Engineer: The target is MLP-like protein 423 from Ananas comosus.

Target sequence: MKTMRGEVVLSIPAKKAWEMFTNNEVLSKIEPDMLASAEYIQGDGTPGSLRLFKLGPALHGYVKESMQRIEKVEPGRCMSYRVVGGELRGMYDPYRVTFSFLPVSGKENEQCIAEWKAEFEPVSPAVPPPEKAKEAALGFLKCFERSQLCI

Starting minibinder: SLEELYQKVLEIEEKLGGGKLSEDKKDRTFFFLNMLSKKEYSSEEKEKLYEEFEEFLRENGYDEEQVEKIISFVKKELQ

Every structure and outcome here reflects a model's prediction of the interface rather than a laboratory measurement.

What happens with K38R and E52K in the binder?

Analyst: The pair is predicted to strengthen binding and becomes the running best. Loop residue K38 lay against the target's like-charged K54; arginine stays near it but adds a salt bridge to target E39. In binder helix 3, position 52 goes from no steady contact to pairing with target E87. Either substitution could be responsible.

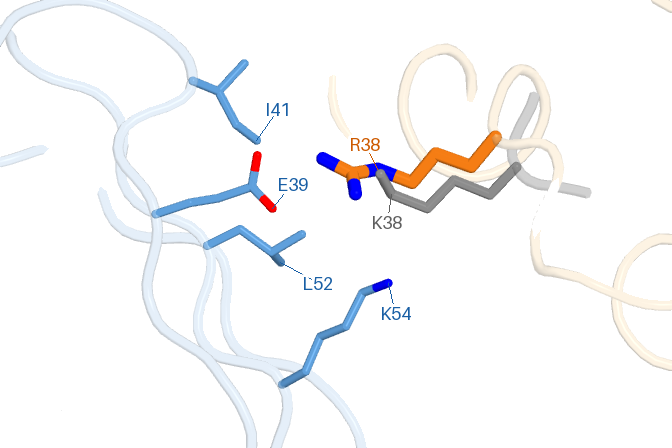
K38R near target E39, I41, L52 and K54, with the old side chain gray, the new one orange and target residues blue. Each close-up shows one of several predicted models, with close polar atoms joined by dashes; the text follows the consensus of the predictions, so the two can differ.

Engineer: And M35L, in helix 2?

Analyst: It outperforms in silico and is carried forward. Leucine rests against target L52 and E65, just as methionine did. The contacts don't explain the gain, though a less flexible hydrophobic side chain may settle there more readily.

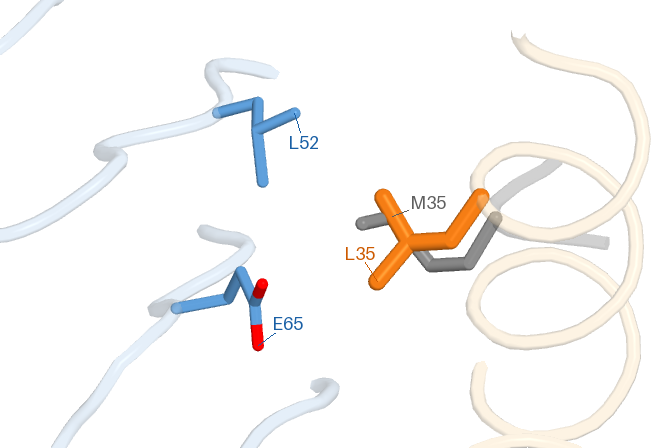
M35L beside target L52 and E65.

Engineer: What about D27E in the same helix?

Analyst: It is expected to be a much weaker binder. Aspartate forms salt bridges with target R69 and R82 and touches V84, whereas the glutamate variant cannot be placed reliably. The charge is unchanged, so reach probably matters.

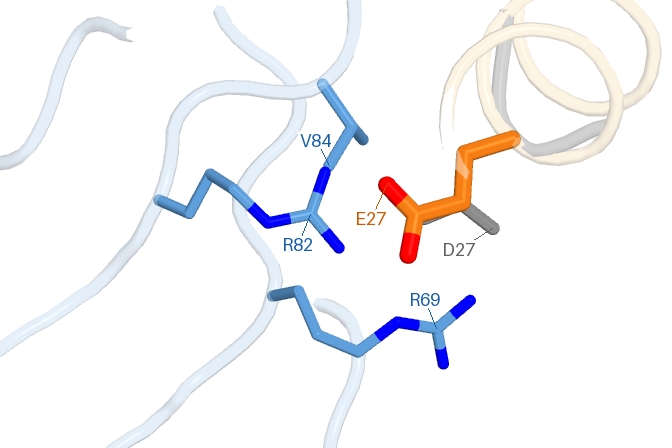
D27E overlaid on the earlier design's pose, with target R69, R82 and V84.

Engineer: How do D24L and F31Y fare together?

Analyst: They underperform badly in silico. In helix 2, D24 pairs with target R89, while F31 lies over target E65, M67, G85 and G86. Losing the charge or crowding a hydroxyl into that patch could hurt, but the variant's placement is too uncertain to say.

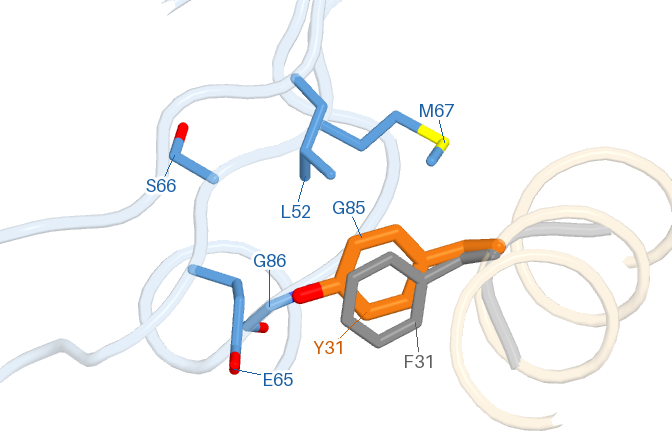
F31Y overlaid on the earlier design's pose, with target L52, E65, S66, M67, G85 and G86.

Engineer: What does E40D do in the loop?

Analyst: It is predicted to weaken binding. Either acid forms a salt bridge with target K54, so the contacts leave this unexplained. Perhaps the longer glutamate reaches with less strain.

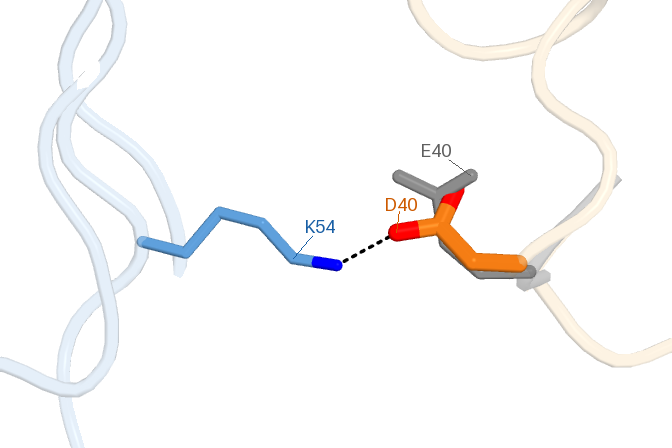
E40D beside target K54.

Engineer: Suppose D24E is combined with L35K?

Analyst: Predicted binding falls sharply, with no dependable docking. The acid facing target R89 grows longer, and a charge replaces the leucine against target L52. Either might disrupt the fit.

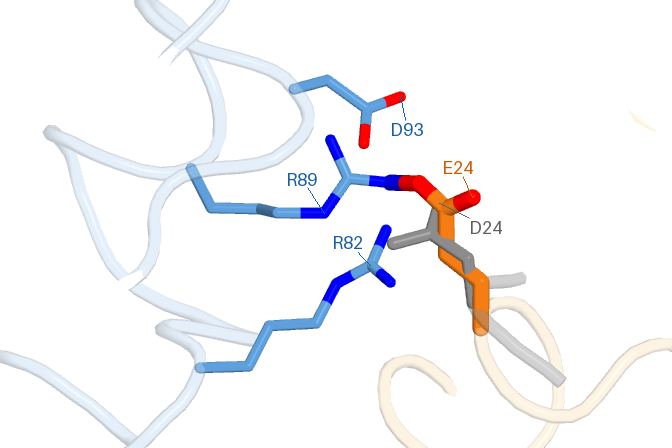
D24E near target R82, R89 and D93.

Engineer: And R28A with R38K?

Analyst: That variant is expected to bind far more weakly, and its position on the target is unresolved. Alanine removes most of the helix 2 side chain that leans on target R89, while lysine replaces the arginine paired with target E39. The starting design docked with K38, which casts suspicion on R28A without isolating it.

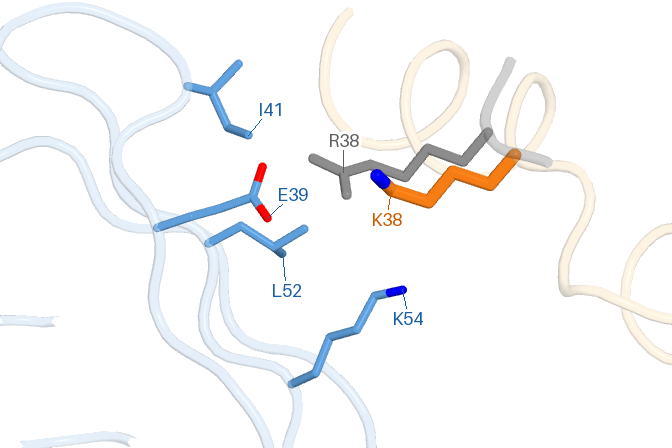
R38K near target E39, I41, L52 and K54.

Engineer: What about K25Q?

Analyst: Predicted binding is about the same, so the running best keeps K25. Although this position is in helix 2, neither side chain touches the target consistently.

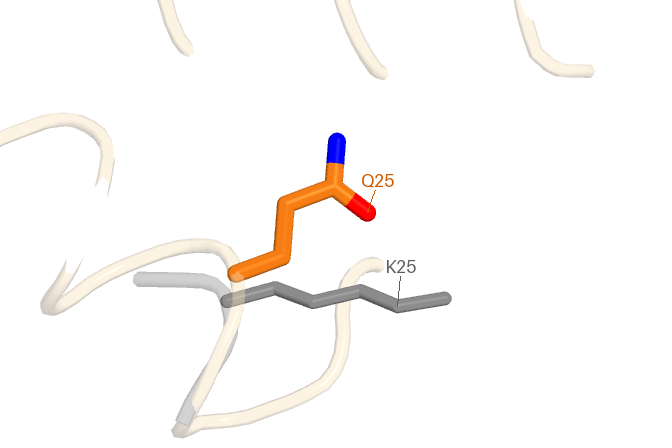
K25Q, with no target residue close enough to draw.

Engineer: How does D27Y compare?

Analyst: It underperforms by a wide margin in silico, yielding no trustworthy arrangement. Tyrosine is bulky and neutral, which plausibly suits target R69 and R82 poorly compared with a compact carboxylate.

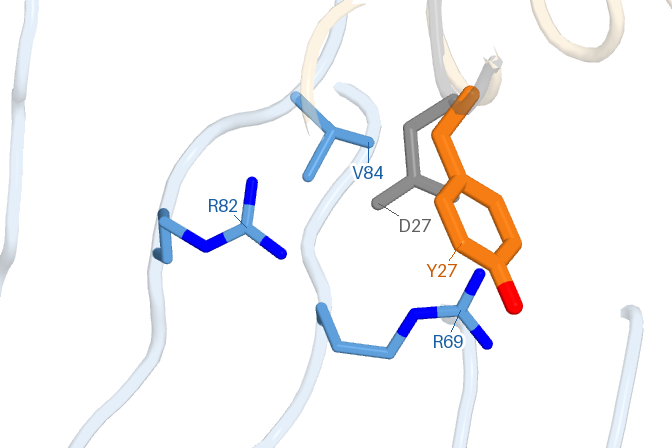
D27Y overlaid on the earlier design's pose, with target R69, R82 and V84.

Engineer: And D27K together with E40Y?

Analyst: They are predicted to weaken binding greatly, leaving the docking uncertain. Lysine would bring positive charge to target R69 and R82, and tyrosine gives up the acid paired with target K54. Both positions are sensitive alone, so both may contribute.

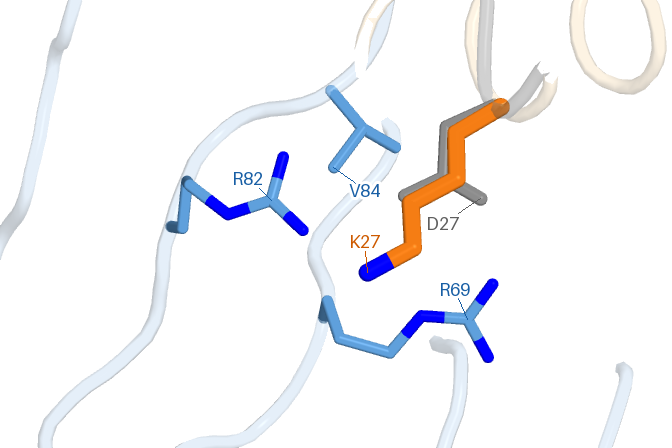
D27K overlaid on the earlier design's pose, with target R69, R82 and V84.

Engineer: What does F30N do in helix 2?

Analyst: It is expected to be a weaker binder. Phenylalanine covers target I41 and L50, while asparagine only grazes Q42 and L50. Binder N34 picks up contact with target I41, but a polar residue at 30 seems a poor match for this hydrophobic patch.

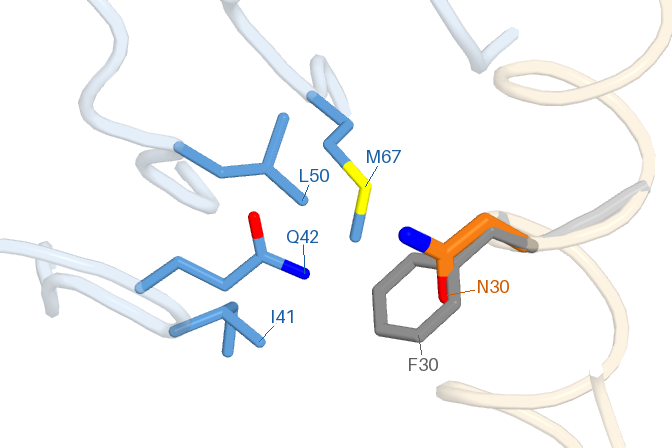
F30N near target I41, Q42, L50 and M67.

Engineer: What if F31Y comes with L35N?

Analyst: The variant underperforms severely in silico and has no reliable placement. It adds polarity where F31 meets target M67 and the neighboring glycines, and where L35 meets target L52. That may spoil the hydrophobic fit, though neither substitution is isolated.

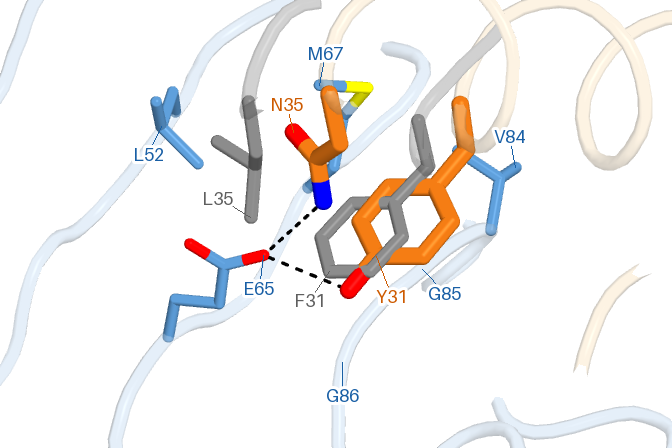
F31Y and L35N near target L52, E65, M67, V84, G85 and G86.

Engineer: And D24T alone?

Analyst: It is predicted to weaken binding. Threonine only brushes target R89 and D93, and binder F30 gains contact with target M67. Aspartate's salt bridge to R89 apparently outweighs any repulsion from D93.

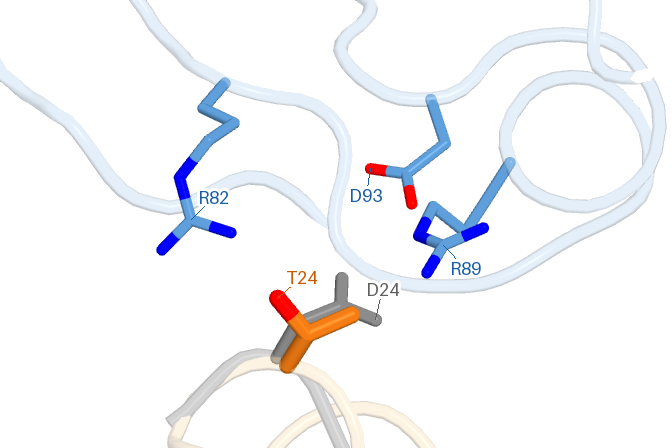
D24T near target R82, R89 and D93.

Engineer: How about R28K and L35D?

Analyst: A much weaker binder is expected, and no convincing complex emerges. Lysine keeps the charge at 28 but loses the flat guanidinium group that might stack on target R89. Aspartate replaces leucine beside hydrophobic L52 and acidic E65 on the target. Their effects can't be separated.

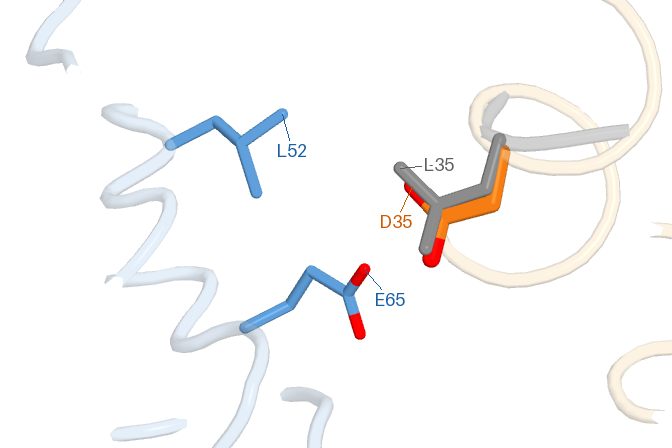
L35D overlaid on the earlier design's pose, with target L52 and E65.

Engineer: What happens with F30V and L33V, both in helix 2?

Analyst: This variant outperforms in silico and becomes the running best. Valine at 30 only skims target I41, Q42 and L50, where phenylalanine lay against I41 and L50; position 33 has no steady target contact either way. Binder E3, in helix 1, gains a hydrogen bond to target Q42, and binder N34 reaches target I41, as it also did with F30N. A smaller nonpolar residue may let the binder settle differently, but neither substitution can take sole credit.

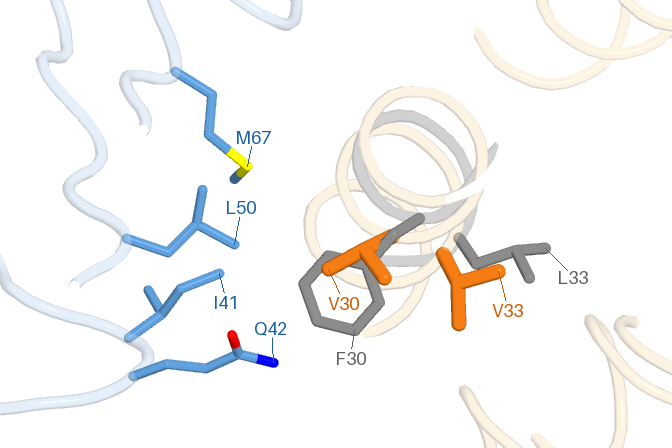
F30V and L33V, with target I41, Q42, L50 and M67.

Engineer: And R38I?

Analyst: It is predicted to weaken binding drastically, and the model cannot settle on a placement. Isoleucine cannot form arginine's salt bridge with target E39. Since the starting lysine docked without that bridge, a long, positively charged side chain may matter in itself.

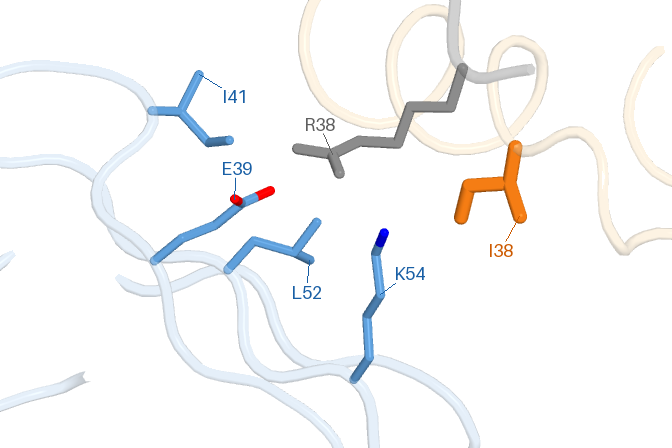
R38I near target E39, I41, L52 and K54.

Engineer: What about K25Q with R28E?

Analyst: The pair underperforms heavily in silico. Glutamate turns the like-charge contact with target R89 into a salt bridge, yet binder E3 loses target Q42, D27 loses its bridge to R82, and N34 leaves M67. Position 25 still makes no steady contact, and K25Q changed little earlier, so R28E is the likely cause. An attractive local pairing can apparently unsettle the wider interface.

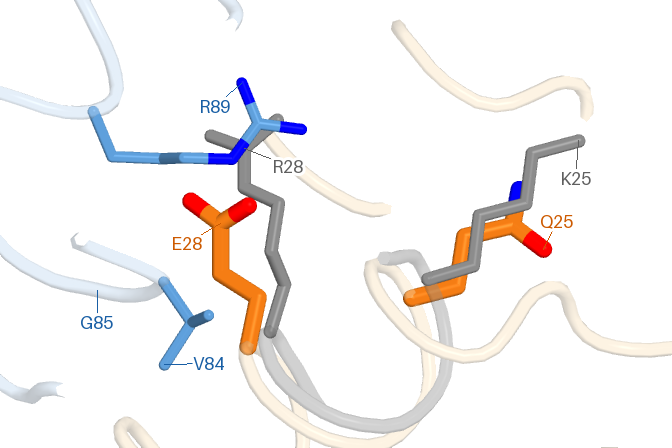
R28E and K25Q, with target V84, G85 and R89.

Engineer: And E13I, in helix 1?

Analyst: It performs about equally in silico and is not carried forward. Neither residue has lasting contact with the target.

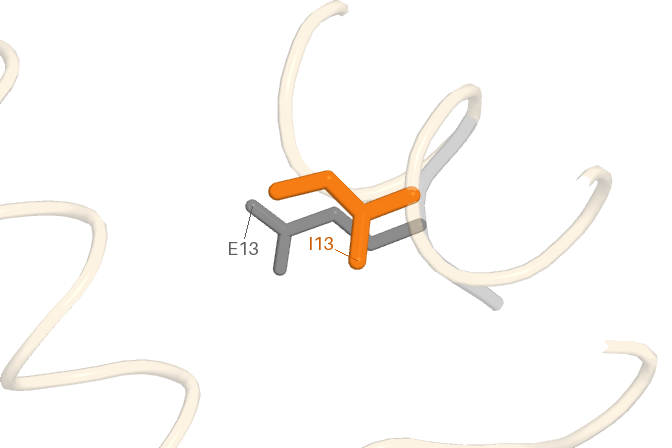
E13I, with no target residue close enough to draw.

Engineer: Which design comes out best overall?

Analyst: The one combining F30V, L33V, M35L, K38R and E52K. It is predicted to bind much more strongly than the start, with a confidently modelled interface.

Final sequence: SLEELYQKVLEIEEKLGGGKLSEDKKDRTVFFVNLLSRKEYSSEEKEKLYEKFEEFLRENGYDEEQVEKIISFVKKELQ

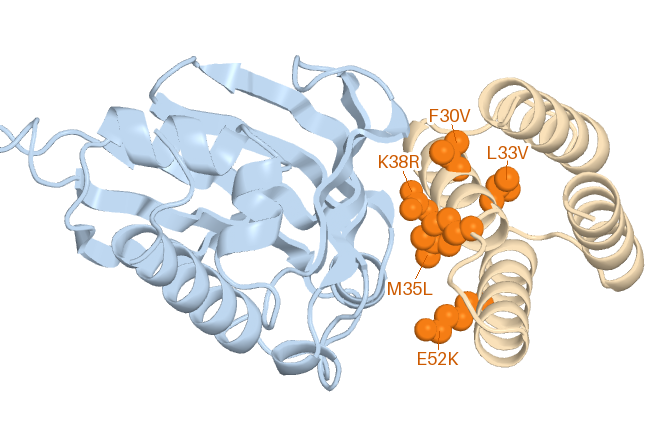
The final complex, with the target pale blue, the binder pale orange and side chains that differ from the start as orange spheres.

Engineer: So what does this target want from a binder?

Analyst: The predictions favor an interface carried by helix 2 and the following loop. Binder positions 24 and 27 suit short acids, with D24 facing target R82 and R89, and D27 facing R69 and R82. Arginine is favored at 28, against target R89, despite the matching charge.

The middle suits hydrophobic residues: F31 over target M67, G85 and G86, and L35 against target L52, although replacements for F31 and L35 appear only in combinations. Position 30 can be small and nonpolar, at least alongside V33, with binder N34 touching target I41 and M67.

In the loop, the predictions favor R38 for target E39 and glutamate at 40 for target K54. Binder Y41 also rests against K54 and hydrogen bonds to target E65, while binder E3 reaches target Q42. Binder K52's early bridge to target E87 is absent from the final interface, so its role is uncertain.

They disfavor lengthening or replacing D27, neutralizing D24, shortening E40, making 28 acidic or 38 hydrophobic, and probably adding polarity at 30, 31 or 35.